# Side-chain replacements in an antibody Fv against a cupin domain protein

The target is the (S)-ureidoglycine aminohydrolase cupin domain-containing protein from Gammaproteobacteria.

Target sequence: MNDQGILLERNPSPMKLEVMGVENWGIWKKEKSTFPWTYNQQETCYITRGRFIVTPEGGEPMEFRRGDLITFPEGMKCTWEIIEDVEKYYDFQ

Starting Fv, with its heavy chain (HC) and light chain (LC) each numbered sequentially: VH: QVQLVQSGAEVKKPGASVKVSCKAFGYTFTNYVMHWVRQAPGQGLEWVGWINLNRGYTNYAQKFQGRVTMTRDTSISTAYMELSRLRSDDTAVYYCARSNYMIPEFDIWGQGTMVTVSS VL: DIQMTQSPSSVSASVGDRVTIACRASESVTDGLNWYQQRPGKAPQLLIYAASNLESGVPSRFSGSGSGTDFTLTINSLQPEDFATYYCQQVYKSPVTFGGGTKLEIK

In silico complex, binder last:
Amino acid sequence: MNDQGILLERNPSPMKLEVMGVENWGIWKKEKSTFPWTYNQQETCYITRGRFIVTPEGGEPMEFRRGDLITFPEGMKCTWEIIEDVEKYYDFQ
Amino acid sequence: QVQLVQSGAEVKKPGASVKVSCKAFGYTFTNYVMHWVRQAPGQGLEWVGWINLNRGYTNYAQKFQGRVTMTRDTSISTAYMELSRLRSDDTAVYYCARSNYMIPEFDIWGQGTMVTVSS
Amino acid sequence: DIQMTQSPSSVSASVGDRVTIACRASESVTDGLNWYQQRPGKAPQLLIYAASNLESGVPSRFSGSGSGTDFTLTINSLQPEDFATYYCQQVYKSPVTFGGGTKLEIK
Repeated sequence: MNDQGILLERNPSPMKLEVMGVENWGIWKKEKSTFPWTYNQQETCYITRGRFIVTPEGGEPMEFRRGDLITFPEGMKCTWEIIEDVEKYYDFQ
Repeated sequence: QVQLVQSGAEVKKPGASVKVSCKAFGYTFTNYVMHWVRQAPGQGLEWVGWINLNRGYTNYAQKFQGRVTMTRDTSISTAYMELSRLRSDDTAVYYCARSNYMIPEFDIWGQGTMVTVSS
Repeated sequence: DIQMTQSPSSVSASVGDRVTIACRASESVTDGLNWYQQRPGKAPQLLIYAASNLESGVPSRFSGSGSGTDFTLTINSLQPEDFATYYCQQVYKSPVTFGGGTKLEIK
């Protein structure tokens, strides 16, 4: 549980991923790069490959990796830095 | 306050279908998963499947795949389980039970619905 | 599928006794293990979740322990209302599976 509005659970159980329907989510892939991003909707994602850093505007950098289940809050502006090519499932709420 | 109320007992003939309802009270229905569990007379508990009440995703135990359909109507906070091509060994009490996907315990159960399949 | 082996299948005991029920998973379920009490004609009731956490309203004479594959439910100082059937359940992954149950009878 994070205090910056980002929710993080590392290595959730198979049951949790199943009931959330992760296998039915959209798939996103991105190579090593750095780019700005704005969350117009809350996004929940599950990382299947890679490593990256998200730095919220005015906030501290956070590192994420394979096995992370993450919820990014609606309205957050940030910078993404992809360190190792990322693959993820994602869903908007 | 929080409770699950199921539809009444059913008597069916082999080959028929049954649809059991489970109405939720006292909590936000779509924040949970609904499981269905059955218990044949004098036997243990057998999991049938789950439905994600927000998105409608389902997962069924292999032995029921192709015969069970789980649905919900979020406007009336009600989950349904339909079992088709009934046979005598489907005679059981069918329970609905909610779970929280943070900690997937079945903390609230319905009272059970007896389904009797006999010729 | 994860098989849950529960033992003993039945136990005869007296009020005041200490009873231990074992549950073994065929593969690790981490702490994804729950215990239920079922009285005749009633729905199961949650006693212990995540292997060792006592559900609200459950008497402290109940306790759970274990992780991975080997789990134990302990009832200290049995009371008349404790004579029931007990089930373990794994919720680590689908399909959800239950132990075969342990019927606790008055001696």

All structures and outcomes here come from computation, not from experiment.

## HC Trp50→Leu, HC Tyr101→Pro and LC Tyr92→Asn

The predicted affinity of this mutant trails far behind that of the starting design, which remains the current lead. In the lead, HC Trp50 lies against target Glu18 and Val19, and HC Tyr101 also meets Val19. LC Tyr92 covers target Ser13 and Pro14 and forms a main-chain hydrogen bond with target Met15. The mutant cannot be placed reliably, plausibly because so much aromatic surface is removed at once.

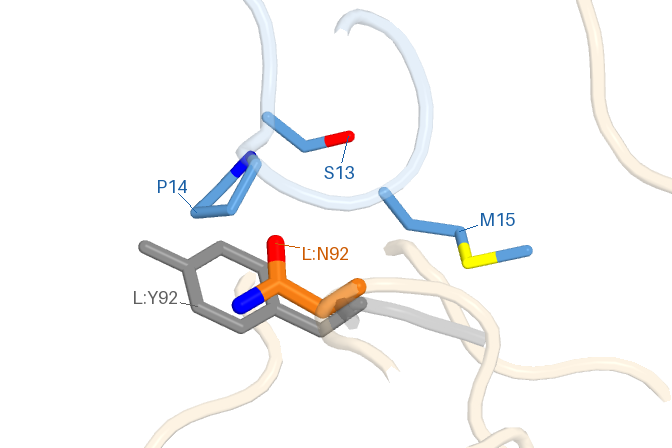
LC Tyr92→Asn beside target Ser13, Pro14 and Met15, with the old side chain gray, the new one orange and target residues blue. Here and below, any dashes link polar atoms that lie close in one sampled model; the description keeps to bonds found in a majority of the models.

## LC Glu55→Gln and LC Val91→Thr

With these replacements, the binder is likely on par with the current lead, and neither is kept. LC position 55 has no stable target contact in either form, and LC position 91 only grazes target Met15, so the modelled interface hardly changes.

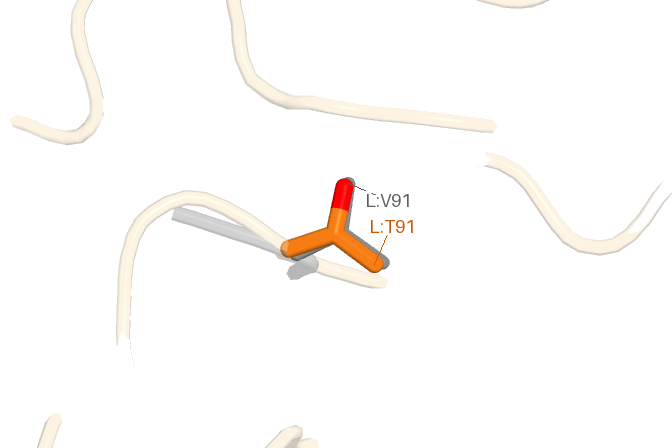
LC Val91→Thr, with no target residue near enough to be drawn.

## HC Asn52→Leu, HC Tyr57→Leu and HC Met102→Gln

Between this mutant and the current lead, the predicted binding advantage goes to the lead. HC Leu52 touches target Val19 but cannot reproduce the asparagine's hydrogen bond to its backbone. HC Tyr57 spans target Met20, Gly21 and Asn24, whereas leucine reaches only Asn24. HC position 102 stays at the fringe of target Lys16, and LC Ser94 loses its main-chain bond to target Glu18. Lost polar bonds and reduced packing may both contribute.

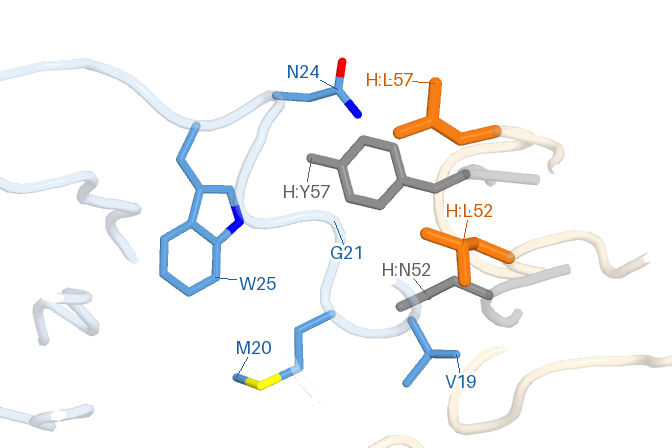
HC Tyr57→Leu and HC Asn52→Leu with target Val19, Met20, Gly21, Asn24 and Trp25.

## HC Tyr57→Phe, LC Tyr92→Thr and LC Lys93→Glu

The computed verdict on this mutant is a severely impaired binder. It removes the HC Tyr57 hydroxyl and the LC Tyr92 ring, and reverses the charge of LC Lys93, which rests on target Pro14 in the lead. No dependable binding geometry emerges, so contacts cannot show which change matters most.

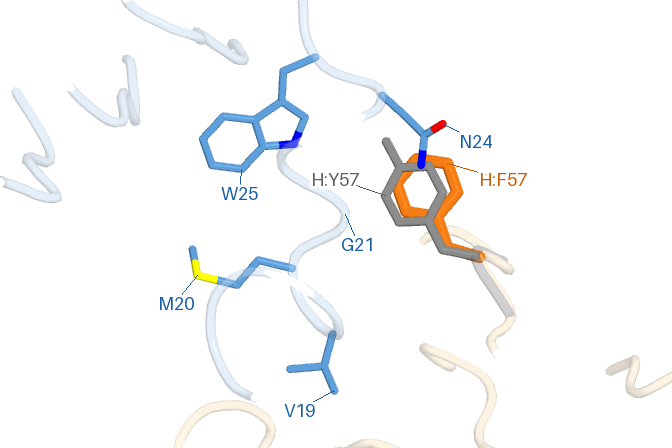
HC Tyr57→Phe, overlaid on the earlier design's pose, with target Val19, Met20, Gly21, Asn24 and Trp25.

## HC Glu105→Ala and LC Gly32→Asp

Against the target, this pair is predicted to make a better binder, and the mutant becomes the current lead. LC Asp32 just reaches target Ser13, where glycine has no lasting contact. HC position 105 engages the target in neither form, and neighbouring HC Pro104 loses its packing on target Met15. These contacts do not explain the gain.

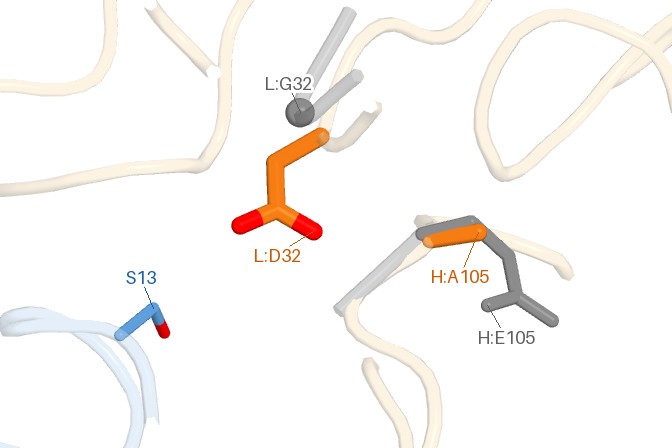
LC Gly32→Asp and HC Glu105→Ala with target Ser13.

## HC Arg55→Tyr, LC Tyr92→His and LC Ser94→Gln

The modelled affinity conferred by these replacements falls below that of the current lead. The salt bridge from HC Arg55 to target Asp91 becomes a hydrogen bond from an uncharged tyrosine. LC His92 preserves the contacts of the ring it replaces, while LC Gln94 still bonds to target Glu18 but no longer through its main chain.

New contacts form with target Met15 and Lys16, but HC Tyr57 leaves target Met20 and LC Lys93 leaves target Pro14. Poorer pairing with the two target acids is a plausible cause of the decline.

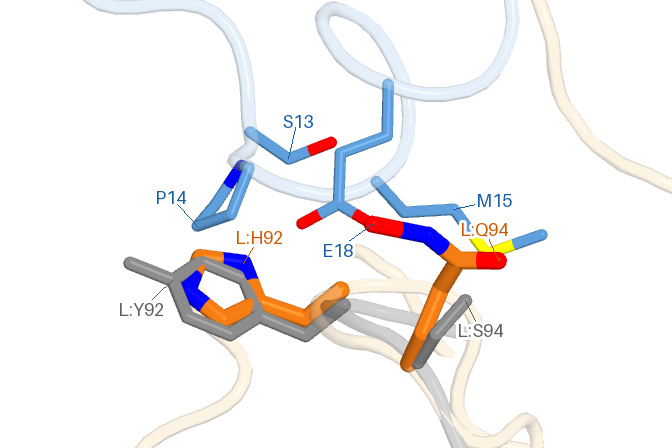
LC Tyr92→His and LC Ser94→Gln with target Ser13, Pro14, Met15 and Glu18.

## LC Tyr92→Ile and LC Val96→Tyr

An Fv carrying this pair is expected to bind far more poorly than the current lead. LC Ile92 retains target Pro14 but loses Ser13 and the main-chain bond to Met15. The larger LC Tyr96 presses on target Met15 and bonds to Glu18, and HC Asn59 and Tyr101 gain contacts too. However, LC Lys93 parts from target Pro14, and LC Ser94 loses its main-chain bond to target Glu18. Added contacts apparently cannot make up for disturbing this loop's backbone bonds.

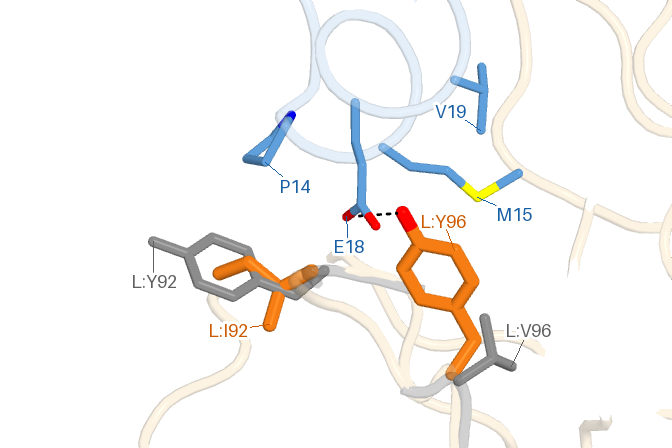
LC Tyr92→Ile and LC Val96→Tyr with target Pro14, Met15, Glu18 and Val19, the old binder overlaid on the new pose.

## HC Met102→Asp, LC Tyr92→Trp and LC Ser94→Thr

In predicted binding, this mutant ties with the current lead, which is retained. HC Asp102 forms a salt bridge with target Lys16, which methionine only brushes. LC Trp92 keeps the tyrosine's contacts, and LC Val96 settles against target Met15. LC Thr94 holds the side-chain bond to target Glu18 but not the main-chain one. Gains and losses may cancel, or each may be small.

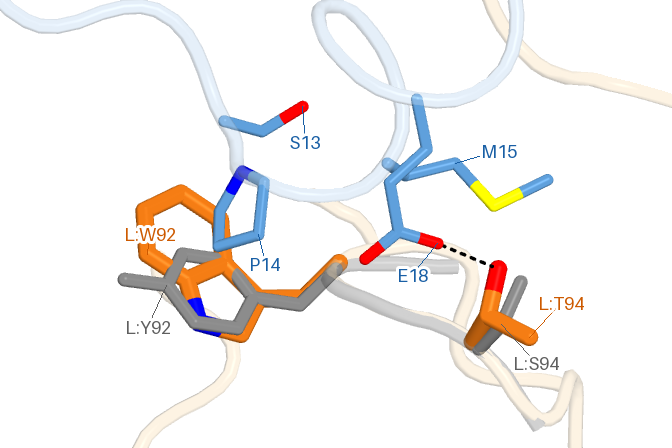
LC Tyr92→Trp and LC Ser94→Thr with target Ser13, Pro14, Met15 and Glu18.

## HC Tyr101→Phe and HC Met102→Asp

The predicted verdict here is an improved binder, and both replacements pass into the current lead. HC Phe101 extends the ring's packing from target Val19 to Met20, a hydrophobic pair well suited to it. HC Asp102 again pairs with target Lys16, although it lies near the like charge of target Glu9. Either the packing or the salt bridge could underlie the gain.

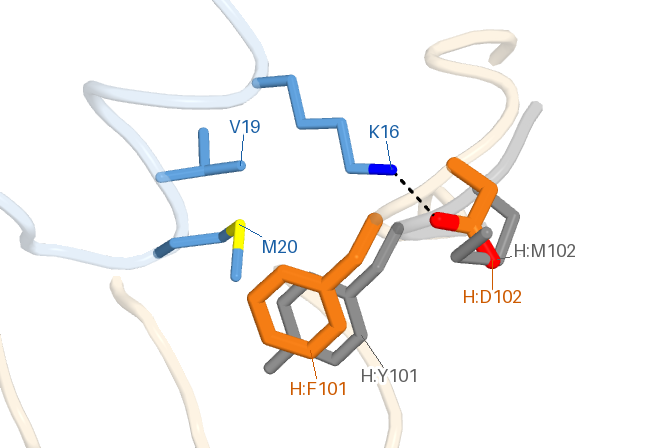
HC Tyr101→Phe and HC Met102→Asp with target Lys16, Val19 and Met20.

## LC Val91→Ile and LC Ser94→Ile

These two isoleucines are predicted to make a much worse binder than the current lead. Both pack against target Met15, and LC Ile94 also touches target Glu18, but the serine's hydrogen bonds to that glutamate disappear. Covering a carboxylate with hydrocarbon while removing its polar partner probably costs more than the packing returns.

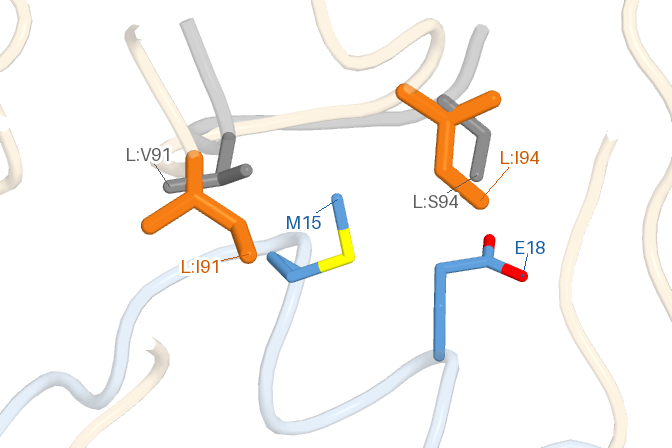
LC Ser94→Ile and LC Val91→Ile with target Met15 and Glu18.

## HC Asn100→Ser, HC Phe101→Tyr and LC Glu55→Gln

The computed affinity of this mutant roughly equals that of the current lead, so it is not carried forward. HC position 100 and LC position 55 make no persistent target contact before or after. HC Tyr101 keeps target Val19 but gives up Met20, suggesting that phenylalanine's extra packing matters little.

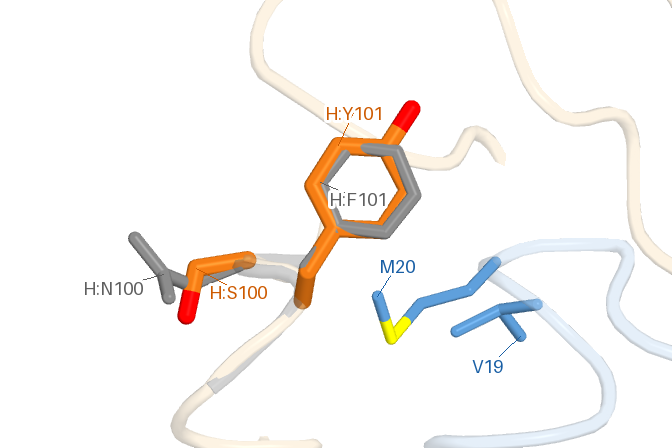
HC Phe101→Tyr and HC Asn100→Ser with target Val19 and Met20.

## LC Tyr92→Met and LC Val96→Thr

With this pair, the Fv is expected to be a poorer binder than the current lead. LC Met92 preserves both the packing on target Pro14 and the main-chain bond to Met15, while LC Thr96 meets target Met15 more fully than valine does. The contacts offer no clear explanation, though a flexible chain may fit the proline less well than a flat ring.

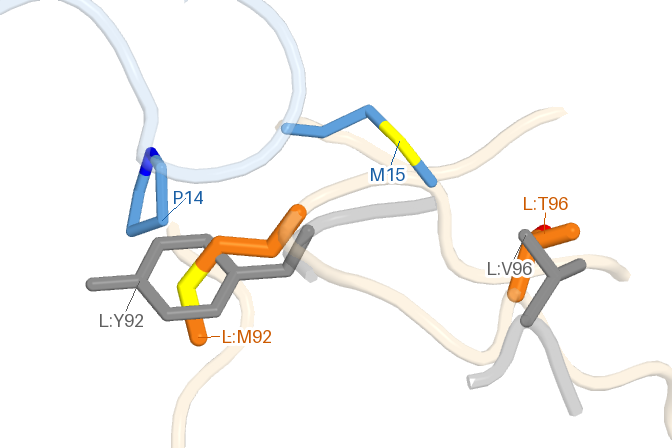
LC Tyr92→Met and LC Val96→Thr with target Pro14 and Met15.

## HC Ser99→His, HC Asn100→Ser and HC Phe101→Tyr

Set against the current lead, this mutant has the advantage in predicted binding and takes its place. HC His99 reaches target Met15 and Val19, which the short serine does not engage. HC Tyr101 keeps the packing on target Val19 and Met20 and adds a bond from its main chain to target Lys16. HC Ser100 makes no stable contact, and HC Asp102 now clears target Glu9 and only skims Lys16.

The replacements at HC positions 100 and 101 are neutral when combined with LC Glu55→Gln, so histidine is the likeliest source of the gain, perhaps by filling space beside the target helix.

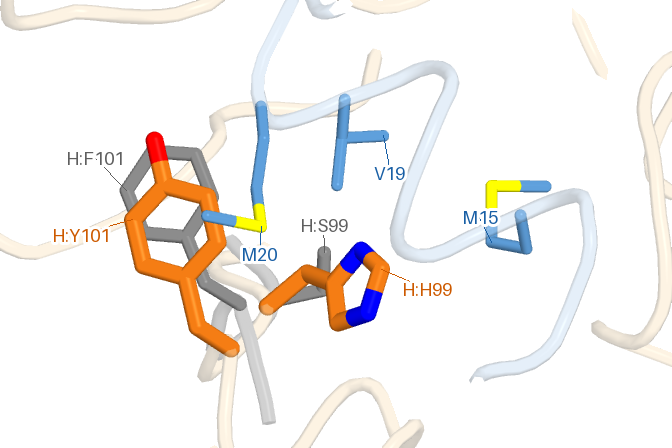
HC Phe101→Tyr and HC Ser99→His with target Met15, Val19 and Met20.

## HC Asp102→Phe, LC Tyr92→Ile and LC Ser94→Glu

The modelled verdict is a greatly impaired binder relative to the current lead. The Fv shifts on the target, and HC Phe102 finds no steady partner. LC Ile92 trades the tyrosine's contacts with target Pro14 and Met15 for a main-chain bond to Ser13. LC Glu94 abandons target Glu18 for Met15, which LC Val96 also now contacts. Repulsion between the two glutamates may help drive the shift.

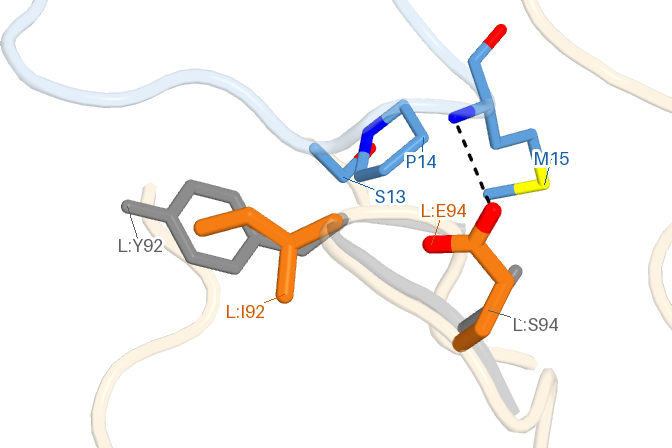
LC Ser94→Glu and LC Tyr92→Ile with target Ser13, Pro14 and Met15, the old binder overlaid on the new pose.

## HC Tyr101→Ser and LC Ser94→Asn

Against the target, these replacements are computed to give a worse binder than the current lead. HC Ser101 loses the tyrosine's hold on target Lys16, Val19 and Met20, and HC His99 also leaves Val19. LC Asn94 lies against target Met15 and Glu18 and bonds to the latter, but without the main-chain bond. Extra packing by LC Tyr92 and Lys93 apparently does not compensate.

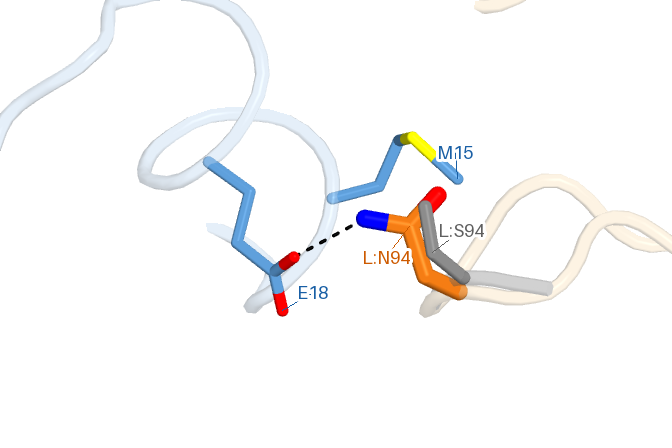
LC Ser94→Asn with target Met15 and Glu18.

## HC Asn52→Trp, HC Arg55→Lys and HC Tyr57→Leu

The affinity predicted for this mutant lies far below that of the current lead. HC Trp52 rests on target Met20 instead of bonding to the Val19 backbone, and HC His99 loses Val19 as well. HC Lys55 keeps its positive charge but not the salt bridge to target Asp91, suggesting that arginine's reach and shape matter. HC Leu57 makes only glancing contact where tyrosine covers target Gly21 and Asn24.

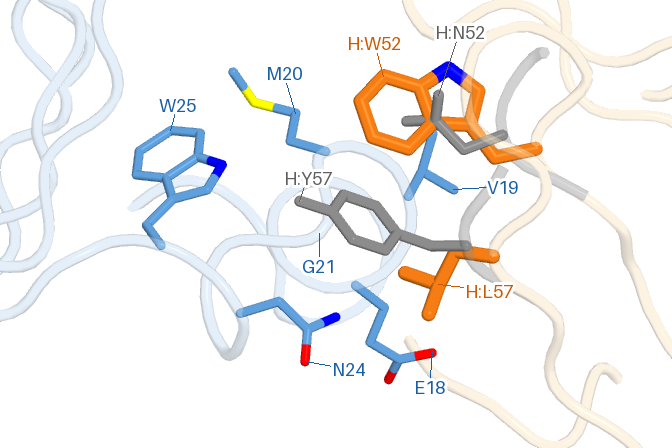
HC Tyr57→Leu and HC Asn52→Trp with target Glu18, Val19, Met20, Gly21, Asn24 and Trp25.

## HC Asn52→Trp and LC Ser94→Met

With these replacements, the Fv is expected to be a far poorer binder than the current lead. No trustworthy model of the complex results. Both changes put bulky, largely nonpolar groups where small polar residues bond to target Val19 and Glu18, so crowding and lost hydrogen bonds are reasonable suspects.

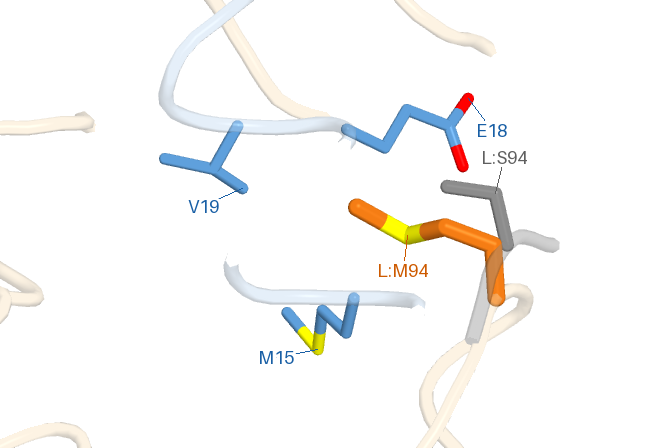
LC Ser94→Met with target Met15, Glu18 and Val19.

## The final design and what the predictions favor

The best design is the mutant formed by HC Ser99→His, HC Asn100→Ser and HC Phe101→Tyr, and it is predicted to bind far better than the start. It inherits HC Met102→Asp, HC Glu105→Ala and LC Gly32→Asp, while HC position 101 is back to its starting tyrosine.

Final sequence: VH: QVQLVQSGAEVKKPGASVKVSCKAFGYTFTNYVMHWVRQAPGQGLEWVGWINLNRGYTNYAQKFQGRVTMTRDTSISTAYMELSRLRSDDTAVYYCARHSYDIPAFDIWGQGTMVTVSS VL: DIQMTQSPSSVSASVGDRVTIACRASESVTDDLNWYQQRPGKAPQLLIYAASNLESGVPSRFSGSGSGTDFTLTINSLQPEDFATYYCQQVYKSPVTFGGGTKLEIK

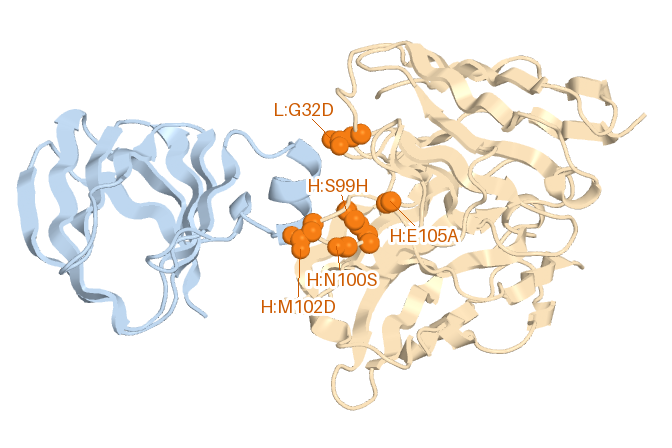
The final complex, with the target pale blue, the binder pale orange and side chains that differ from the start as orange spheres.

The predictions favor rings around the target's helical patch of Met15, Val19 and Met20. HC Trp50, His99 and Tyr101 supply these, supported by HC Val33, and phenylalanine also serves at HC position 101. HC Tyr57 covers target Gly21 and Asn24, while target Pro14 appears to prefer an aromatic residue at LC position 92, such as tyrosine or tryptophan.

Around this patch, the favored polar partners are HC Asn52 for the target Val19 backbone, HC Arg55 for target Asp91, and a small hydroxyl residue at LC position 94 for target Glu18. HC Asp102, HC Ala105 and LC Asp32 accompany predicted gains, but their separate contributions are unresolved.

The predictions disfavor hydrophobic residues at HC position 52, leucine at HC position 57, bulky or acidic residues at LC position 94, and loss of the aromatic ring at HC position 101 or LC position 92. These preferences are inferred from combined replacements, but together they suggest that added packing helps most when the existing hydrogen bonds stay intact.